User: The target is a cytoplasmic protein from Actinomycetes, and this may be only one domain of it.
Target sequence: MQSDPVVTNPQFYRVIFENERVRVLEYLDRPGDETVPHRHPDSVMFTLTAFQRRLSSGGRSVDVDLPEGVARWLPAQEHSGSNIGDTATHTIFVELKEPVPATLTPGTPGTPGRPEPLGPDATERRGPLLD
The binder is an 85-residue minibinder.
Starting design: GLEEKIRAFAAIALAFIAAGLVEDEEMAKELKEFFEKVEKALGTDKKLLKEALKELKGLAEELSKTNKTLGKLFRKMIEIIEKSI

Here is the predicted structure of the unmutated complex.
């Protein structure tokens, strides 16, 4: 919890809903803004603006370019990010409170041979209600 | 594209309902029914889609009376979809 985005980056993340099963965060920044390192649990991100971000973890980085109005799975990960585009980053995160099983968590820190995920999945994931 | 945006909205709204964030049972039922209608209209009939989105705007206004933040979020999502039509 000491790496909780709401604690580490309170100027950008705010809690908009929370119950026993989920916590929903709203994230908002502007071009040039940067977060300090923080850890997300598994979550669904929903984009309210198109944006371009550079996400960094350790010595790795990825650039993320997403359109507005899409959902992406964000696997549990530790990262910092910077807004490298010319639009605000405005996103909703639906964080899951269910523990991630160790055998299903790729890139667990300290696990040899498998790097931790960095960034959201590239494409949408379909849920049972849409299949 | 428009289809992806509709699916994204439906997924997050239904997740909110399933998680219990829409506390009014009648409102949750109405929202679920409207997303099923939107899903059926997806890719087949733009007129039905536009009419369903108009009804969702009314539901977002009702939701705002009990949850301003969720109502604002729904209105924003509806606006994103309407720009794509």
């Amino acid at each position: 919890m000491q790496s909780d985005p709401v604690v580490t980056n309170p100027q950008f993340y705010r809690v908009i809903f929370e119950n026993e099963r989920v916590r929903v965060l709203e994230y908002l920044d502007r071009p040039g803004d940067e977060t300090v390192p923080h850890r997300h649990p598994d979550s669904v991100m929903f984009t309210l603006t198109a944006f371009q971000r550079r996400l960094s973890s350790g010595g790795r980085s990825v650039d993320v370019d997403l359109p507005e109005g899409v959902a992406r799975w964000l696997p549990a990960q530790e990262h910092s990010g910077s807004n490298i585009g010319d639009t605000a980053t405005h996103t909703i995160f639906v964080e899951l409170k269910e523990p991630v099983p160790a055998t299903l968590t790729p890139g667990t820190p300290g696990t040899p041979g498998r790097p931790e995920p960095l960034g959201p999945d590239a494409t949408e994931r379909r849920g049972p209600l849409l299949d | 594209g428009l289809e992806e945006k509709i699916r994204a909205f439906a997924a997050i709204a239904l997740a909110f309902i399933a998680a219990g964030l829409v506390e009014d049972e009648e409102m949750a039922k109405e929202l679920k029914e409207f997303f099923e209608k939107v899903e059926k209209a997806l890719g087949t009939d733009k007129k039905l889609l536009k009419e369903a989105l108009k009804e969702l705007k009314g539901l977002a206004e009702e939701l705002s009376k009990t949850n301003k933040t969720l109502g604002k979020l729904f209105r924003k999502m509806i606006e994103i979809i309407e720009k794509s039509i």
Structures and outcomes alike are computed, not measured: each effect we discuss rests on how a structure prediction model rates the interface. First trial: the binder's Leu21, in the loop after helix 1, packs against the target's Phe17. How does Leu21Gln look for binding?

Model: Unremarkable: predicted binding is about unchanged, so the starting design remains the current lead. Gln21 still packs on the target's Phe17, and the binder's Phe16 and Ala19 now reach that ring too, while Ala19 loses its backbone hydrogen bond to the target's Asn19. Gln is polar but uncharged and about as long as Leu, which probably lets it keep the contact.

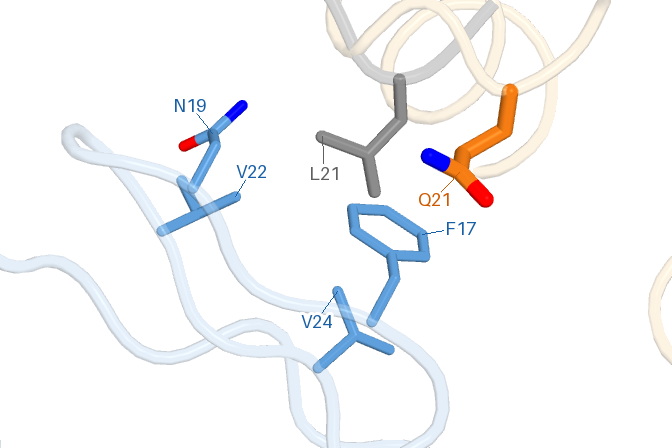
Leu21Gln in close-up, with the old side chain in gray, the new one in orange and the target's Phe17, Asn19, Val22 and Val24 in blue. These views use one predicted model apiece and draw its polar contacts as dashes; the discussion ignores those that don't recur across predictions.

User: Next, two swaps together: Phe9Met in helix 1 and Leu21Thr in the loop. Phe9 only grazes the target's Phe46, and Leu21 sits on Phe17. Does the pair cost us anything in binding to the target?

Model: Yes, a great deal: binding is predicted to be far worse, and the lead stays as it was. The model no longer places the binder reliably, so there are no new contacts to read. Thr is shorter and less greasy than Leu, which may weaken the hold on Phe17, but the trial can't separate that from the change at position 9.

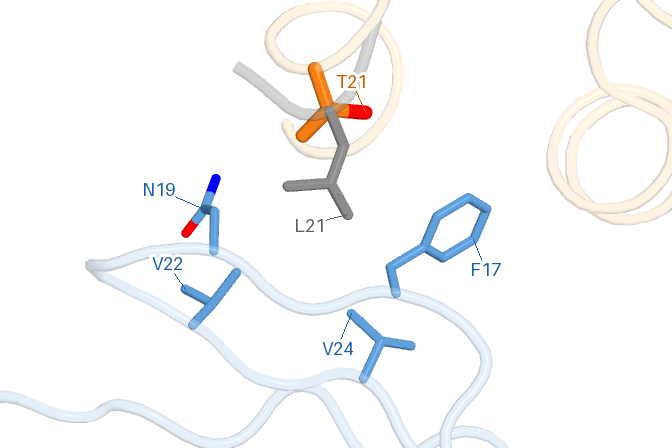
Leu21Thr laid onto the earlier design's pose, near the target's Phe17, Asn19, Val22 and Val24.

User: Now Ala8Ser in helix 1 with Lys72Arg in helix 4. Ala8 lies against the target's Phe46, Val70 and Ala71, while Lys72 has no steady partner. Is binding to the target enhanced by this variant?

Model: Yes, enhanced, by a plain margin in the predictions. Both swaps are carried forward, and this becomes the current lead. Ser8 keeps all three of Ala8's contacts, and its side chain adds a hydrogen bond to the backbone of the target's Ala71. Arg72 forms a salt bridge with the target's Glu26, although it also sits near the like-charged Arg14. Either new polar contact could account for the gain; the trial doesn't say which matters more.

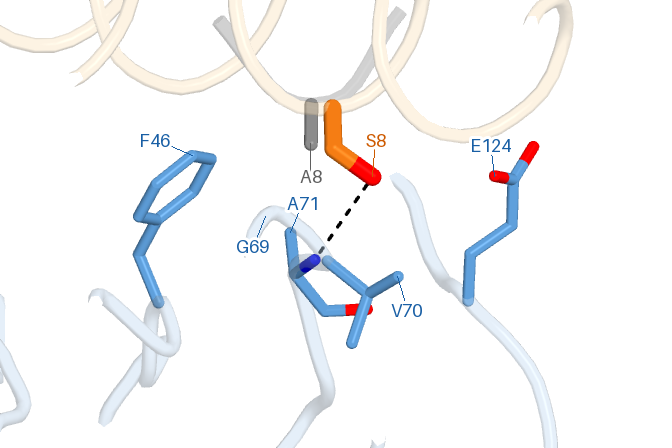
Ala8Ser in close-up, with the target's Phe46, Gly69, Val70, Ala71 and Glu124.

User: Ala10Ile, also in helix 1. Ala10 makes no steady contact with the target. Where does this variant stand relative to the current lead in binding the target?

Model: Level with it, as predicted, so Ala10 stays. The larger Ile10 does no more than brush the target's Leu130. Extra greasy bulk probably adds little where there is so little target surface to cover.

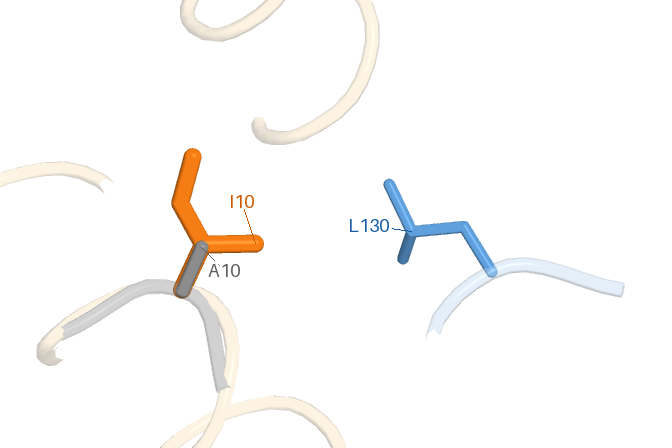
Ala10Ile in close-up, with the target's Leu130.

User: On to Leu73Met in helix 4. Leu73 packs against the target's Ile92. I'm worried this swap might wreck binding. Should I be?

Model: Yes, to a degree: binding is predicted to worsen, plainly though not drastically, and Leu73 is kept. Oddly, Met73 still packs on Ile92 and picks up the target's Ile16 as well. The contacts alone don't explain the loss.

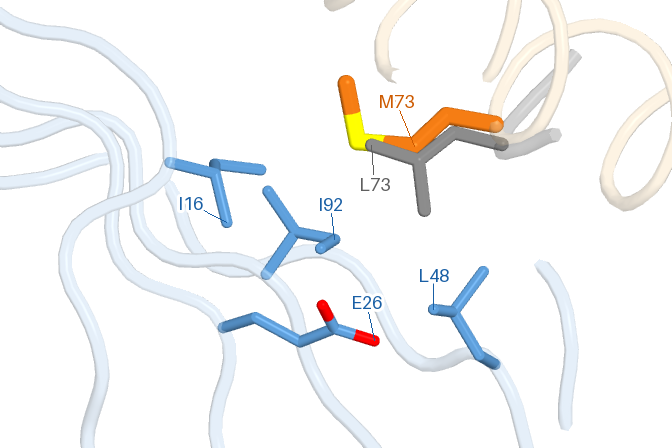
Leu73Met in close-up, with the target's Ile16, Glu26, Leu48 and Ile92.

User: Two more helix 1 swaps: Ile12Ser and Phe16Met. Ile12 packs on the target's Phe46 and Val94, Phe16 on Val24 and Val94. True or false: this variant would outperform the current lead in binding the target.

Model: False; it is predicted to underperform by a wide margin, and the lead is unchanged. The binder loses any dependable placement on the target. Ser12 is small and polar where Ile12 was greasy, a likely poor match for Phe46 and Val94. Still, both positions changed at once, so neither can be blamed alone.

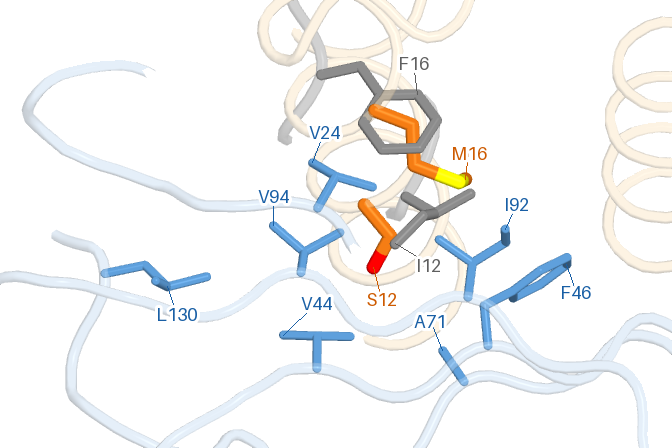
Ile12Ser and Phe16Met in close-up, with the target's Val24, Val44, Phe46, Ala71, Ile92, Val94 and Leu130.

User: Ala19Asn, near the end of helix 1. Ala19 packs on the target's Val22, and its backbone hydrogen-bonds to the target's own Asn19. How does the swap look for binding?

Model: Promising: binding is predicted to improve plainly. Ala19Asn is carried forward, and the current lead now holds three swaps: Ala8Ser, Lys72Arg and Ala19Asn. The binder's Asn19 keeps both old contacts and gains a hydrogen bond to the target's Arg21. Nearby, the binder's Leu21 picks up the target's Val24 as Phe16 lets go of it. The likely benefit is a polar side chain beside a polar, charged one, and since this swap came alone, the gain is its own.

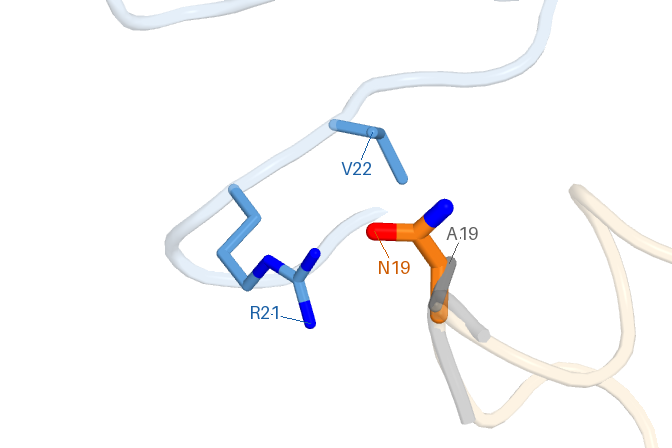
Ala19Asn in close-up, with the target's Arg21 and Val22.

User: A pair again: Leu14Tyr in helix 1 and Ile80Val in helix 4. Leu14 has no steady contact, while Ile80 packs on the target's Leu48, Glu68 and Gly69. Does this cost us anything in binding to the target?

Model: Yes, heavily: predicted binding is far worse, and neither swap is kept. Val80 holds on to Leu48 and Glu68 but loses Gly69, and Tyr14 merely skims the target's Leu130. Elsewhere the binder's Lys5 gains a salt bridge with Glu68, but Ile12 loses Val94, Leu21 loses Val24, and Ala18 loses its backbone hydrogen bond to Arg21. Val is smaller than Ile and may fill its spot less well, though Tyr14 could equally be at fault.

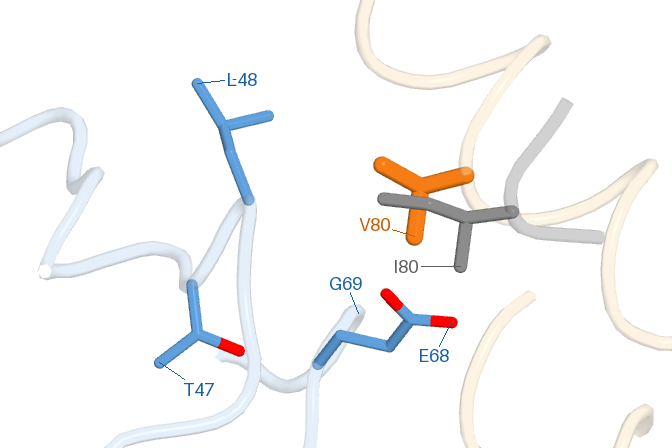
Ile80Val in close-up, with the target's Thr47, Leu48, Glu68 and Gly69.

User: Leu21Val in the loop, with Thr69Glu in helix 4. Leu21 now packs on the target's Phe17 and Val24, and Thr69 on Ile16. Is binding to the target enhanced by this variant?

Model: No, it is essentially unaltered in the predictions, and the lead stands. Val21 keeps Phe17 but drops Val24. Glu69 still packs on Ile16 and adds a salt bridge with the target's Arg14, yet it also sits close to Glu26, which carries the same charge. That repulsion may offset the new attraction. Other contacts reshuffle too: Ile12 trades Val94 for Val44, Phe16 regains Val24, Leu70 reaches Ile16, and Met77 loses Leu48.

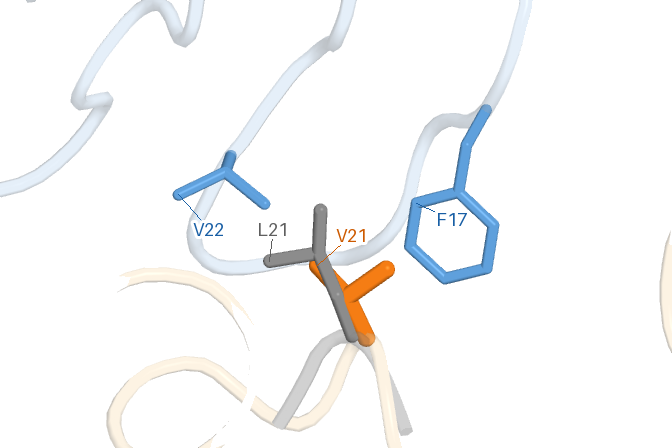
Leu21Val, with the old binder laid onto the new pose, near the target's Phe17 and Val22.

User: Back to position 73, where Leu73 packs on the target's Ile92. Where does Leu73Lys stand relative to the current lead in binding the target?

Model: Far behind it, by prediction, so Leu73 stays. The binder no longer settles into a trustworthy position. Lys puts a positive charge where Leu73 met greasy Ile92, and that mismatch is the probable cause.

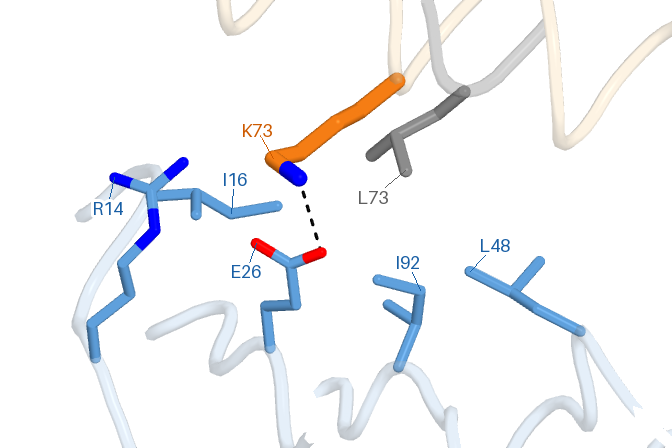
Leu73Lys in close-up, with the target's Arg14, Ile16, Glu26, Leu48 and Ile92.

User: Same position, same old contact with Ile92, but Leu73Ile this time. I'm worried it might wreck binding. Should I be?

Model: No, it seems to leave predicted binding alone, though with no gain it isn't adopted. Ile73 packs on the target's Ile92 just as Leu73 does. The two side chains are equally greasy and nearly the same size, which probably makes them interchangeable here.

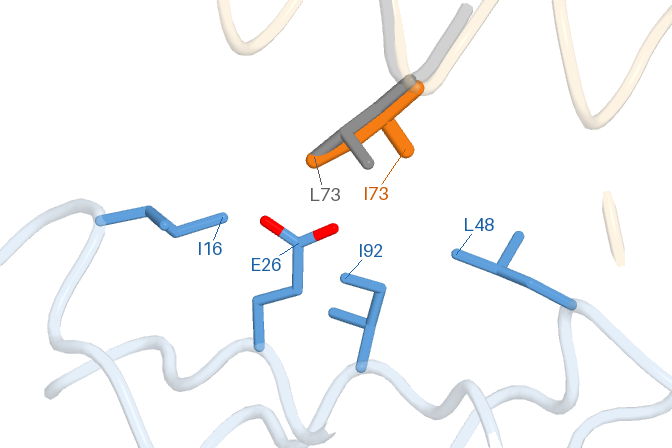
Leu73Ile in close-up, with the target's Ile16, Glu26, Leu48 and Ile92.

User: Glu4Trp and Ser8Tyr, both in helix 1. Glu4 packs on the target's Val70 and forms a salt bridge with Arg72. Ser8 touches Phe46, Val70 and Ala71, and hydrogen-bonds to Ala71's backbone. True or false: this variant would outperform the current lead in binding the target.

Model: False; it is predicted to fall far short, and the lead is unchanged. No reliable placement of the binder survives. Trp4 can't replace the salt bridge, having no charge, and Tyr8 is far bulkier than Ser. Either could do the damage, and this trial doesn't tell them apart.

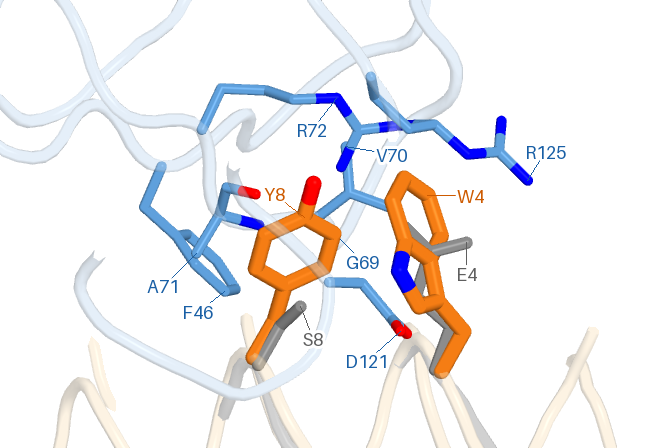
Ser8Tyr and Glu4Trp laid onto the earlier design's pose, near the target's Phe46, Gly69, Val70, Ala71, Arg72, Asp121 and Arg125.

User: Ala18Ser, late in helix 1. Ala18's backbone hydrogen-bonds to the target's Arg21. How does this one look for binding?

Model: Unremarkable, with predicted binding about the same, so Ala18 remains. Ser18 loses that hydrogen bond and only just touches Arg21. Why losing it costs nothing isn't clear from the contacts.

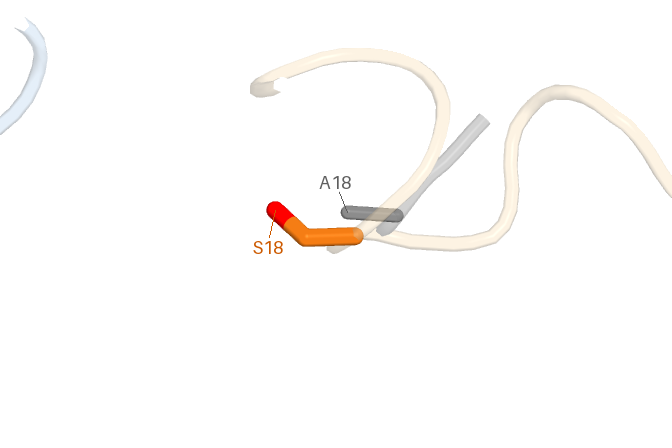
Ala18Ser in close-up, with no target residue near enough to be drawn.

User: Ser8Phe, alone. Ser8 has the same contacts as before: Phe46, Val70 and Ala71, plus the hydrogen bond to Ala71's backbone. Does it cost us anything in binding to the target?

Model: Yes, binding is predicted to be far worse, and Ser8 stays. The binder again has no dependable position on the target. Phe is much larger than Ser and can't form the side chain's hydrogen bond, so crowding, the lost bond or both may be to blame. Here position 8 is tested by itself, so the harm does belong to this swap.

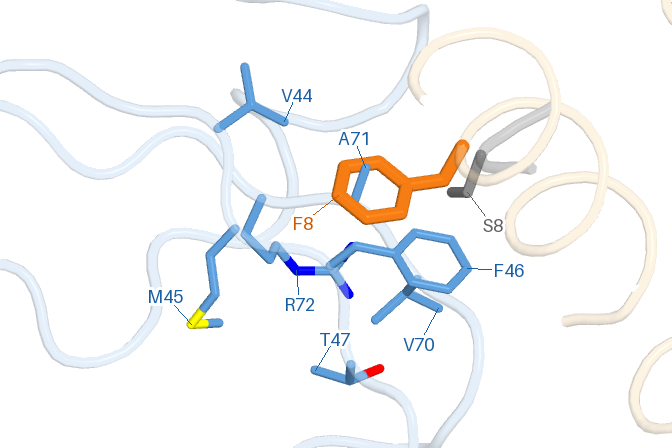
Ser8Phe laid onto the earlier design's pose, near the target's Val44, Met45, Phe46, Thr47, Val70, Ala71 and Arg72.

User: Leu21Arg, in the loop. Leu21 packs on the target's Phe17 and Val24. Is binding to the target enhanced by this variant?

Model: No, it is sharply diminished in the predictions, and Leu21 is kept. The model finds no convincing arrangement for the complex. Arg brings a full positive charge to a greasy patch, which neutral Gln did not, and that is the likeliest difference between the two.

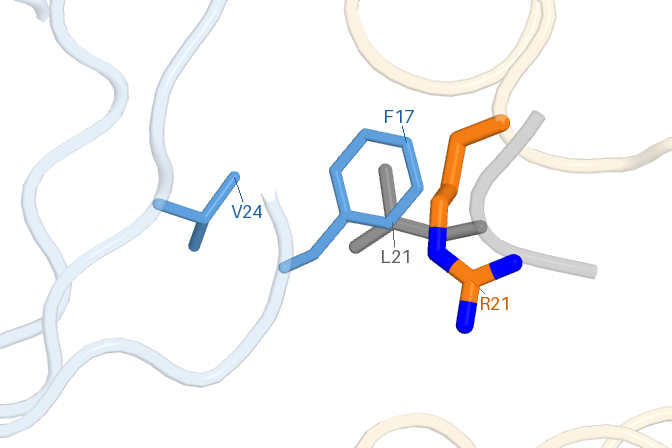
Leu21Arg in close-up, with the target's Phe17 and Val24.

User: Ala15Val in helix 1, with Thr69Glu in helix 4 again. Ala15 has no steady contact, and Thr69 packs on the target's Ile16. Where does this variant stand relative to the current lead in binding the target?

Model: Level with it, by prediction, so neither swap is adopted. Val15 lightly touches the target's Val94 and Leu129. Glu69 repeats its earlier pattern: packing on Ile16, a salt bridge with Arg14, and a like charge nearby in Glu26. Leu73 gains Ile16, while Leu21 loses Val24 and Met77 loses Leu48. Gains and losses may roughly cancel.

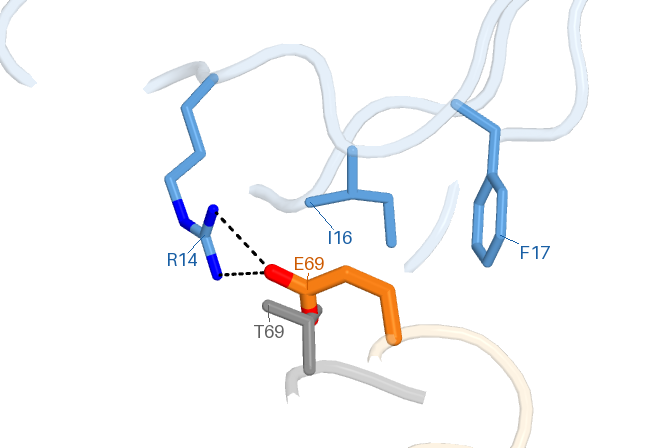
Thr69Glu in close-up, with the target's Arg14, Ile16 and Phe17.

User: So which design finishes as the best, and what does this target want from a binder?

Model: The best is the starting design plus Ala8Ser, Lys72Arg and Ala19Asn, and it is predicted to bind far better than the start.
Final design: GLEEKIRSFAAIALAFIANGLVEDEEMAKELKEFFEKVEKALGTDKKLLKEALKELKGLAEELSKTNKTLGRLFRKMIEIIEKSI

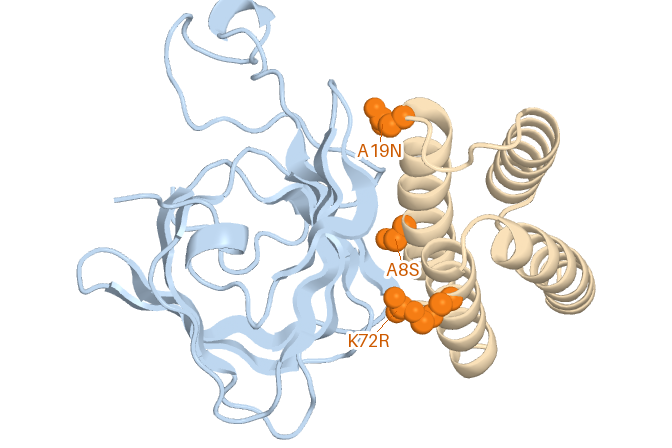
The whole final complex, with the target in pale blue, the binder in pale orange and the side chains that differ from the start as orange spheres.

The predictions favor a greasy core with polar contacts around it. In helix 4, position 73 wants Leu or Ile against the target's Ile92; Met is worse and Lys far worse. In helix 1, Ile12 and Phe16 cover Phe46 and Val94, and replacing them together with Ser and Met is ruinous, though their separate shares are unknown. Ile80 meets Leu48, Glu68 and Gly69; trimming it to Val failed only alongside Leu14Tyr, so its own role is unsettled.

Position 8 wants something small. Ser fits against Phe46, Val70 and Ala71 and bonds to Ala71's backbone, whereas Phe is far worse, and Tyr failed in company with Trp4. At position 19, Asn is the clearest single gain, reaching the target's Arg21. Arg72 pairs with Glu26, but it shares its credit with Ser8.

In the loop, position 21 accepts Leu or Gln, and Val when paired with Glu69, but not Arg; Thr failed only together with Phe9Met. Positions 10 and 18 tolerate the modest changes tried, with no benefit. Above all, avoid putting a positive charge against the greasy patches around Phe17 and Ile92, or a large aromatic ring at position 8.